Designing a minibinder against a DUF302 domain-containing protein

The target is a DUF302 domain-containing protein from unclassified Alteromonas: MATPTSQDQDTNSRSNGSRIPSHPSTVKCPAVFEQITIVDNAKLCQAFNKNSTAVMVYHSSSSPSELLAVYRAAHPSLHLHPAINDRNFLSSNDKSTRIIISPDSNGSQIDILVTSPQK

The starting binder is: MSEEEIKELVKKALEKSEKTNGLYEIDGNLIYIQYTKDLPTFAFVPDPKSKRFYLAVVDGDNIKVYEEKDILQ

Co-folded model of the target and the binder:
Amino acid sequence: MATPTSQDQDTNSRSNGSRIPSHPSTVKCPAVFEQITIVDNAKLCQAFNKNSTAVMVYHSSSSPSELLAVYRAAHPSLHLHPAINDRNFLSSNDKSTRIIISPDSNGSQIDILVTSPQK
Amino acid sequence: MSEEEIKELVKKALEKSEKTNGLYEIDGNLIYIQYTKDLPTFAFVPDPKSKRFYLAVVDGDNIKVYEEKDILQ
Repeated sequence: MATPTSQDQDTNSRSNGSRIPSHPSTVKCPAVFEQITIVDNAKLCQAFNKNSTAVMVYHSSSSPSELLAVYRAAHPSLHLHPAINDRNFLSSNDKSTRIIISPDSNGSQIDILVTSPQK
Repeated sequence: MSEEEIKELVKKALEKSEKTNGLYEIDGNLIYIQYTKDLPTFAFVPDPKSKRFYLAVVDGDNIKVYEEKDILQ
């Protein structure tokens, strides 16, 4: 019985965050990732997790400015930082959450990084 | 961490990344590498013990490091 050939990824491993590999794994776009909003027009959602940091990467046809407005409205406690290399950055007060909004083709790439406390 | 240490960690993470977004463990540090279509490659280097972190922008041979203070403004 050859089970190791079955693709290298677990389609249901998202409930066990430590099992998600360190490279992107395609997932159905959720409405919320680690308490952070995912926009309705999100596509190409990928999740990965290593150690205590969970990552969601997705794409949207919305512009970086539009997405920045969405995240600032949905999460008013996040701090907006000066843009670096055309990327917009939002972070939480305790610095556990980072959102990167980057221009990508005709829309945007959004990277959400959430580091959990170790225990 | 010194700027030189950060650049070395980023270089090693880039070698492992093979142009794939991901989290890479280098010498006990967890490095996030972001690839986009239209921008130079980006690295995020958190230090979970101190709540400090660094950002790096990779453009060919040039790695420019941004410190926590540039982000907290």

All structures and binding outcomes here are computed predictions, and none has been measured in an experiment.

Q: In the first trial, would the binder replacements L30→F, Y32→Q, F42→M and L72→F help or hurt predicted binding?

A: Hurt, so the starting design remains the incumbent. Binder Q32 keeps the tyrosine's hydrogen bond to target D111 but gives up packing against V55 and L113, while binder M42 loses target F89. Binder F72 gains broad contact, which suggests that added surface does not make up for the lost aromatic packing.

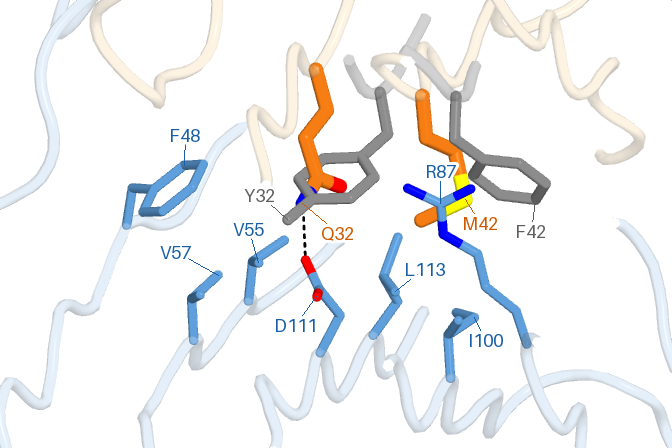
Y32→Q and F42→M near target F48, V55, R87, D111 and L113, with old side chains gray, new ones orange and target residues blue. Each close-up shows one of several predicted models, with close polar atoms joined by dashes; the text follows the consensus of the predictions, so the two can differ.

Q: A colleague expects E4→S, T20→E, Q34→I and F42→M to weaken binding. Is that true?

A: No, predicted binding is stronger, and this becomes the incumbent. Binder I34 trades hydrogen bonds with target R87, S102 and D111 for packing on I100, plausibly a better use of that hydrophobic side chain. Binder M42 lies against target R87 and F89, while S4 and E20 make no lasting contact.

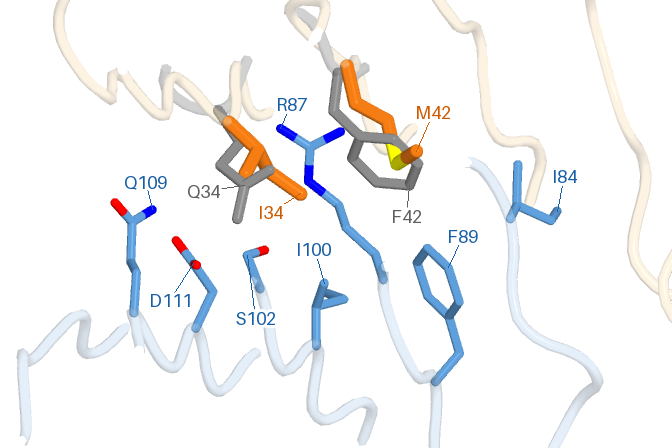
Q34→I and F42→M beside target R87, F89, I100, S102 and D111.

Q: Relative to the incumbent, is the variant with M42→Q and L72→Y a tighter or a looser binder?

A: Looser, by prediction. Binder Q42 hydrogen-bonds to target R87 but leaves F89, a ring that probably prefers a nonpolar neighbor. Binder position 72 shifts from target H81 to P82.

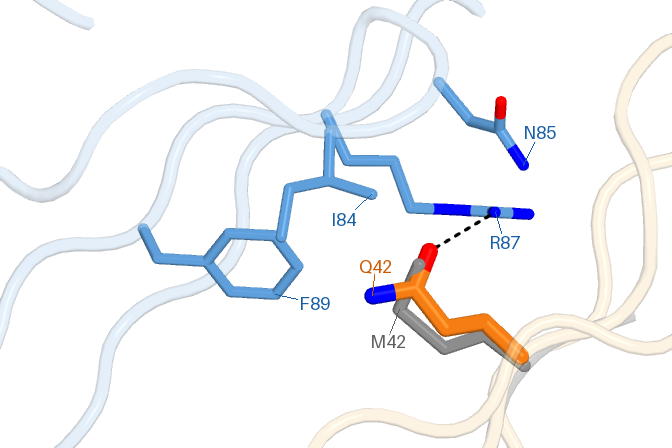
M42→Q near target R87 and F89.

Q: True or false: with E25→Q, L30→M, Y32→H and Q73→K, predicted binding falls below the incumbent's.

A: True. Binder H32 still rests on target F48, V55 and L113, but lacks the tyrosine's hydrogen bond to D111. Binder Q25 also loses touch with target K50, so either loss could matter.

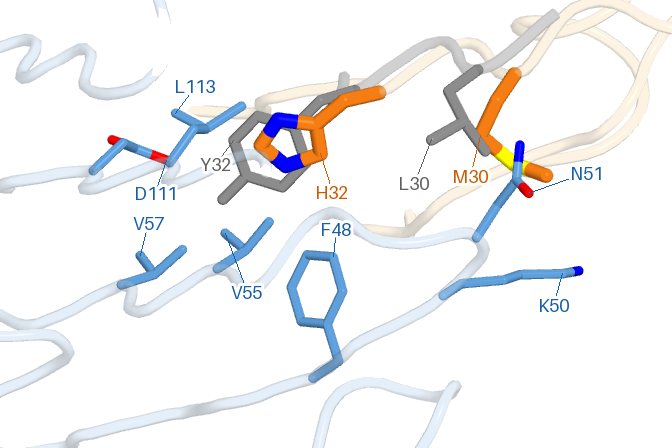
Y32→H and L30→M near target F48, K50, N51, V55 and D111.

Q: What are L30→I, P48→E, K51→G and L55→I likely to do to binding?

A: Enhance it, the prediction says, and they enter the incumbent. Binder I30 extends its packing from target K50 to N51 and T53, and binder E48 adds a hydrogen bond to target S52. Binder L23 also settles against target N49, T53 and V55. The closer fit around this target loop may outweigh the contact lost at binder positions 51 and 55.

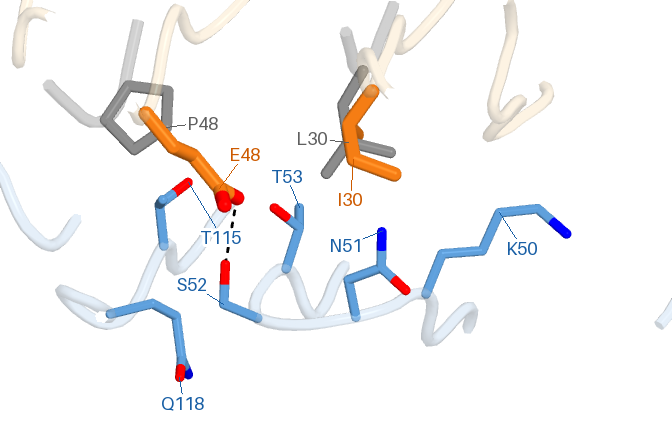
L30→I and P48→E around target K50, N51, S52 and T53.

Q: Would E20→V, Y24→H, I34→F and E68→D help or hurt the modelled interaction?

A: Hurt. The shorter binder D68 no longer forms a salt bridge with target R98, and binder V20 cannot keep the hydrogen bond to target H23. Binder F34 retains target I100 but exchanges D111 for R87.

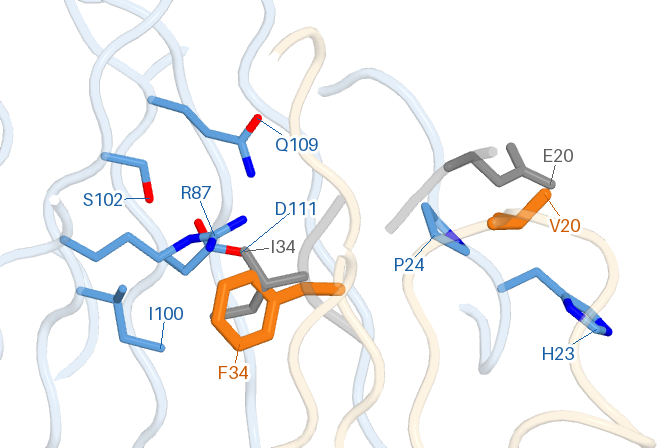
I34→F and E20→V with target H23, P24, R87, I100 and D111.

Q: Is my colleague right that P40→E and M42→L lower predicted affinity?

A: Yes. Binder E40 adds a hydrogen bond to target N85, but L42 touches only R87, whereas methionine also reaches I84 in the incumbent. A branched side chain may fit here less easily than a flexible one.

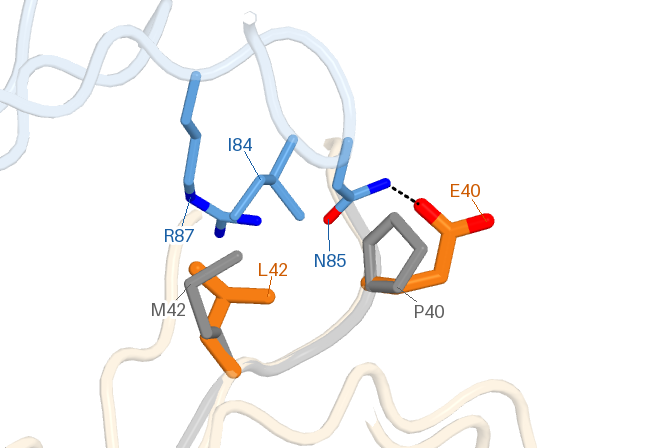
M42→L and P40→E beside target I84, N85 and R87.

Q: Do L23→F, Y35→H, L39→F and E68→D give a tighter or a looser binder than the incumbent?

A: Much looser, as modelled. Binder F23 keeps most of the leucine's partners but loses target N49, and H35 loses the backbone hydrogen bond to target Q109. Binder F39 leaves target R87, while D68 pairs with target K95 instead of R98. The harm may be spread across these sites.

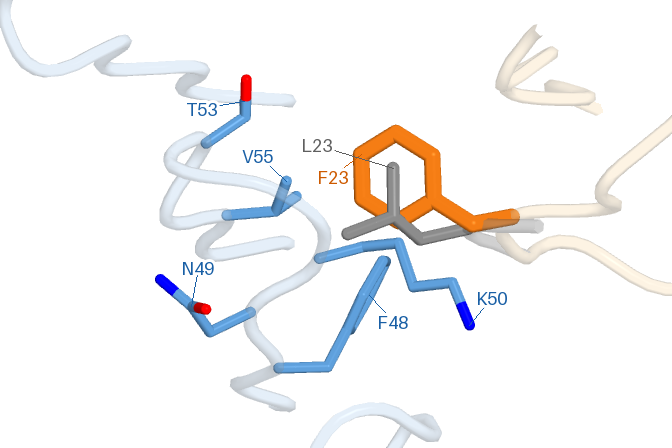
L23→F against target F48, N49, K50, T53 and V55.

Q: True or false: with E25→Q, I30→L, M42→W and V57→Q, the design is predicted to bind less well.

A: True. Binder L30 retains target K50 but lets go of N51 and T53, hinting that isoleucine's shape suits this spot. Binder W42 finds no new partners for its bulk, and the hydrogen bond from Q57 to target N85 does not rescue the variant.

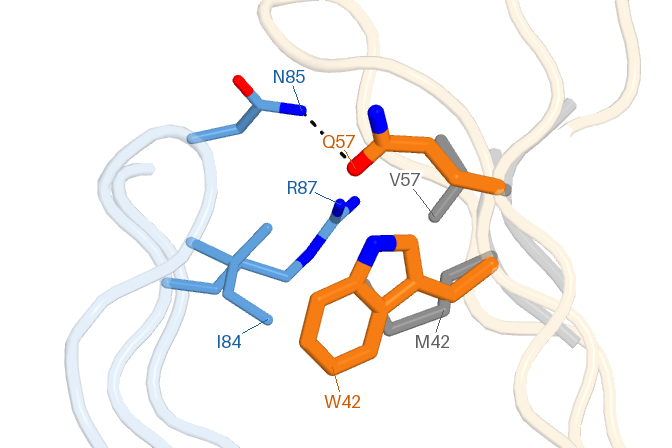
M42→W and V57→Q near target I84, N85 and R87.

Q: What is the likely effect of P46→L and Q73→N on binding?

A: A predicted gain, so both are carried forward. Binder L46 only grazes target S52, T53 and T115, and N73 loses the packing on target P82. Binder Y32 regains target L113 as binder F53 leaves it. These contacts do not readily explain the improvement.

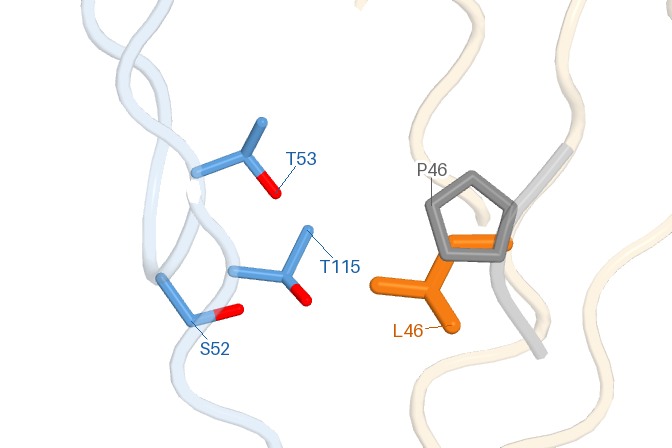
P46→L near target S52, T53 and T115.

Q: Would L39→V, E48→K, F53→M and L72→I help or hurt predicted binding?

A: Hurt, by a wide margin. Reversing the charge at binder position 48 removes hydrogen bonds to target N51 and S52. Binder V39 loses target R87 and P103, and I72 loses target F89 and a backbone hydrogen bond to H81. Binder M53 keeps its contact with target R98.

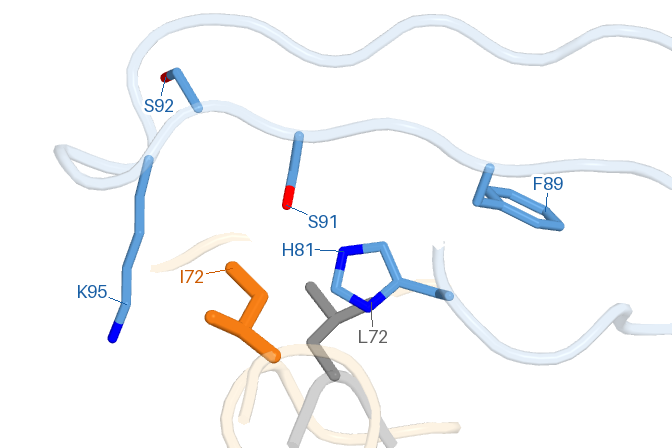
L72→I near target H81, F89 and K95.

Q: My colleague thinks L23→A and M42→R make a poorer binder. Do the predictions agree?

A: Yes, a far poorer one. Binder A23 reaches only target K50, vacating the patch that leucine covers across F48, N49, T53 and V55. Binder R42 forms a salt bridge with target D111 but puts positive charge next to R87. Both the gap and the repulsion are plausible costs.

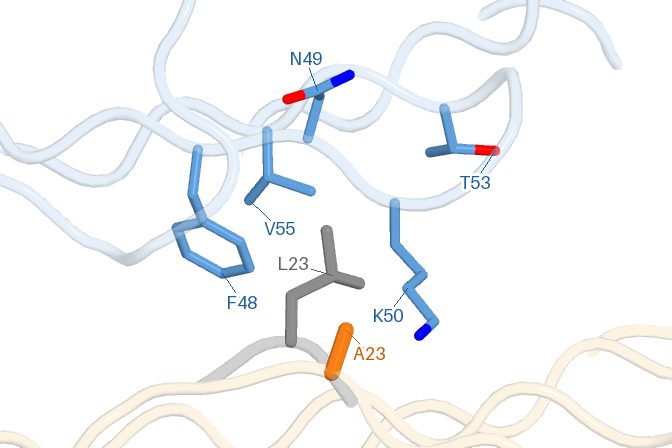
L23→A facing target F48, N49, K50, T53 and V55.

Q: Is the variant with N21→V, E25→M, L39→K and F53→Y tighter or looser than the incumbent?

A: Far looser, in the prediction. Binder V21 moves from target F48 to P24, M25 loses the hydrogen bond to target N51, and K39 makes no stable contact. Binder L23 also slips off target N49 and V55, suggesting a wider disturbance of the fit.

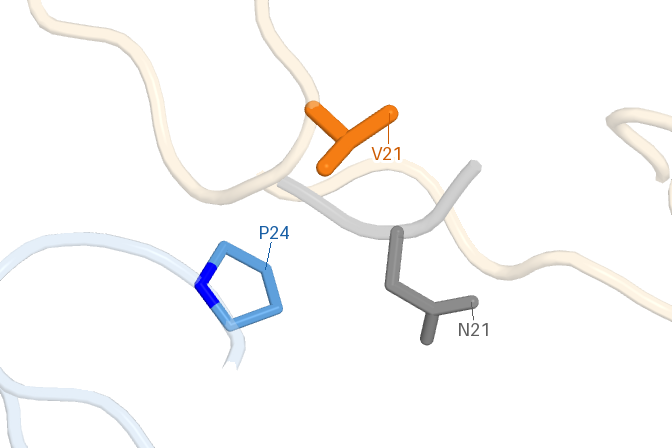
N21→V near target P24, with the old binder superimposed on the new pose.

Q: True or false: L39→T, L46→D, V57→T and L72→I leave predicted binding weaker.

A: False; it is about the same, and the incumbent stays. Binder T39 loses target R87 and P103, and I72 loses target F89, so those contacts appear dispensable here. Binder positions 46 and 57 only brush the target before and after, which may be why they accept polar residues.

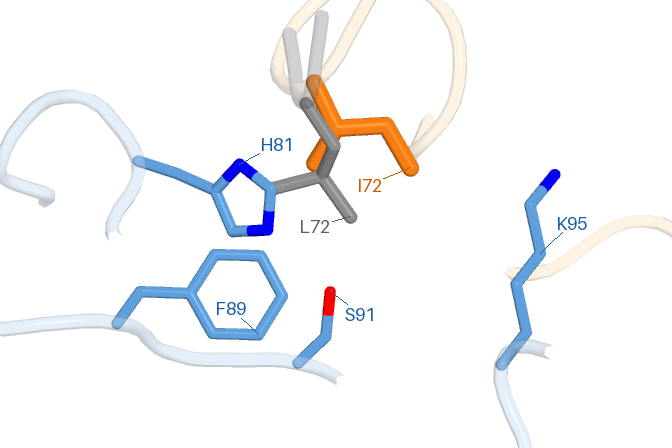
L72→I beside target H81, F89, S91 and K95.

Q: What are K11→R and F53→M likely to do to binding?

A: Little or nothing is predicted, and neither is kept. Binder position 11 sits on a helix, without lasting target contact. Binder M53 lies against target R98 as phenylalanine does, so a ring seems unnecessary there.

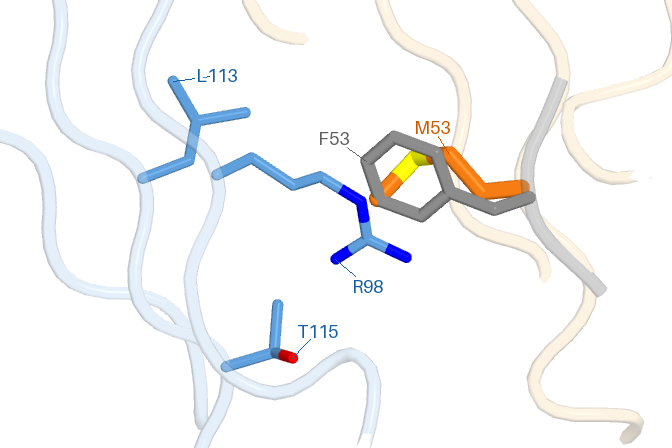
F53→M near target R98, L113 and T115.

Q: Would L23→A, Y32→M, F53→E and E68→W help or hurt the computed interaction?

A: Hurt. Binder A23 again covers less of the target, and M32 loses target F48, L113 and the hydrogen bond to D111. Binder E53 takes over the salt bridge to target R98 and W68 packs widely, but these gains apparently cannot offset the losses.

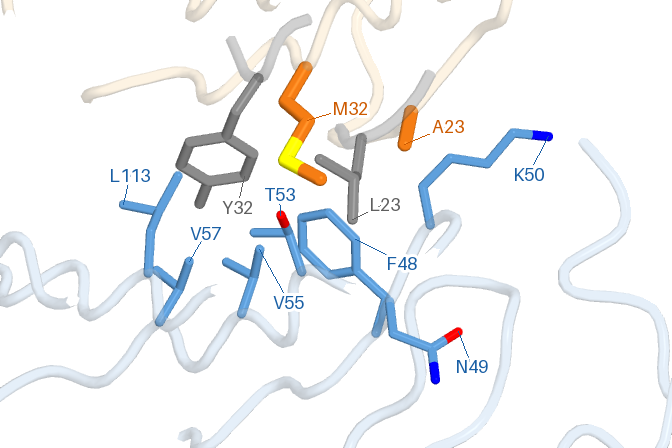
Y32→M and L23→A with target F48, K50, T53, V55 and L113.

Q: Is it true, as my colleague suspects, that L14→I, T36→I, F53→M and E67→L weaken binding?

A: No, predicted binding improves, and this is the new incumbent. Binder I36 gives up a hydrogen bond to target R87 and packs against D104 as well as Q109. Binder T41 now hydrogen-bonds to target R87, and K37 to target S105. This rearrangement may explain the gain, since F53→M looked neutral earlier, though I14 and L67 could act through the binder's fold without touching the target.

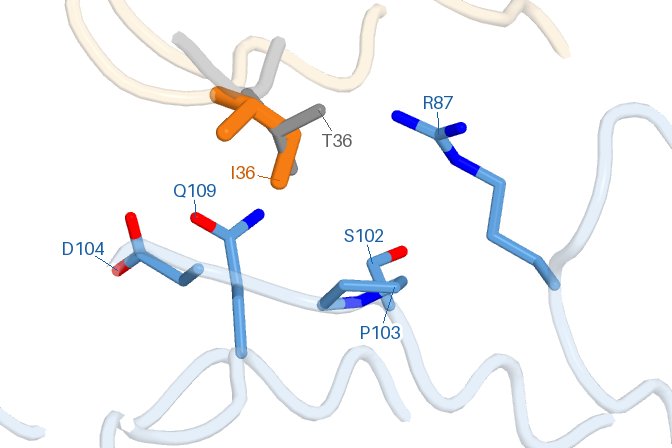
T36→I near target R87, D104 and Q109.

Q: With Y35→Q, I36→K, T41→A and F44→Y, is the binder tighter or looser?

A: Looser, as predicted against the incumbent, which stays. Binder K36 gains a salt bridge to target D104, but A41 lacks the hydroxyl that bonds to target R87, and Q35 loses the backbone hydrogen bond to target Q109. Binder Y44 keeps the phenylalanine's partners, so the lost bonds are likelier causes.

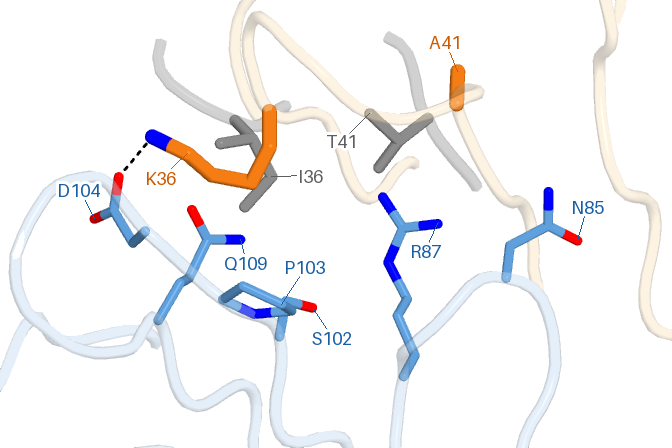
I36→K and T41→A near target R87, D104 and Q109.

The best design overall comes from trial 17 and also carries the replacements of trials 2, 5 and 10. It is predicted to bind far better than the start, with a confidently modelled interface.

Its sequence is: MSESEIKELVKKAIEKSEKENGLYEIDGNIIYIIYIKDLPTMAFVLDEKSGRMYIAVVDGDNIKVYLEKDILN

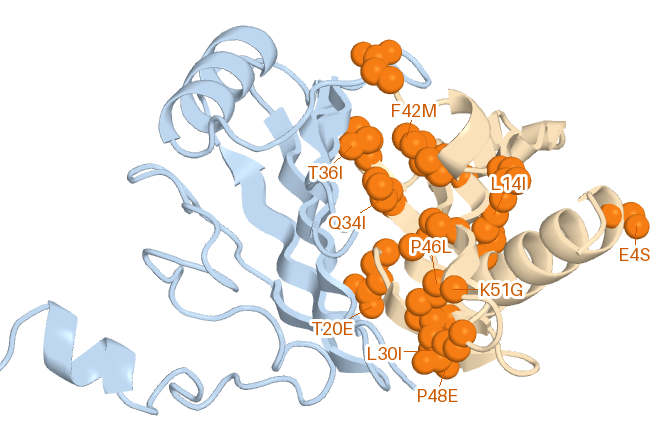
The final complex, with the target pale blue, the binder pale orange and side chains that differ from the start shown as orange spheres.

Replacements were always made in groups, so each preference is an inference. The predictions favor hydrophobic cover over the target's strands, especially F48, V55, I100 and L113. The binder supplies this with leucine at 23, isoleucine at 34, phenylalanine at 44 and tyrosine at 32, whose hydroxyl can also bond to target D111. They favor flexible, nonpolar methionine at binder position 42, against target I84 and R87.

Around that center, the predictions favor binder I30, E25 and E48 at the target's K50 to T53 stretch, I36 near target D104 and Q109, T41 at target R87, and E68 paired with target R98. They disfavor shrinking or enlarging binder L23, replacing Y32, shortening E68, and placing positive charge at binder positions 42 or 48. An extra hydrogen bond or salt bridge does not reliably repay the contacts lost alongside it.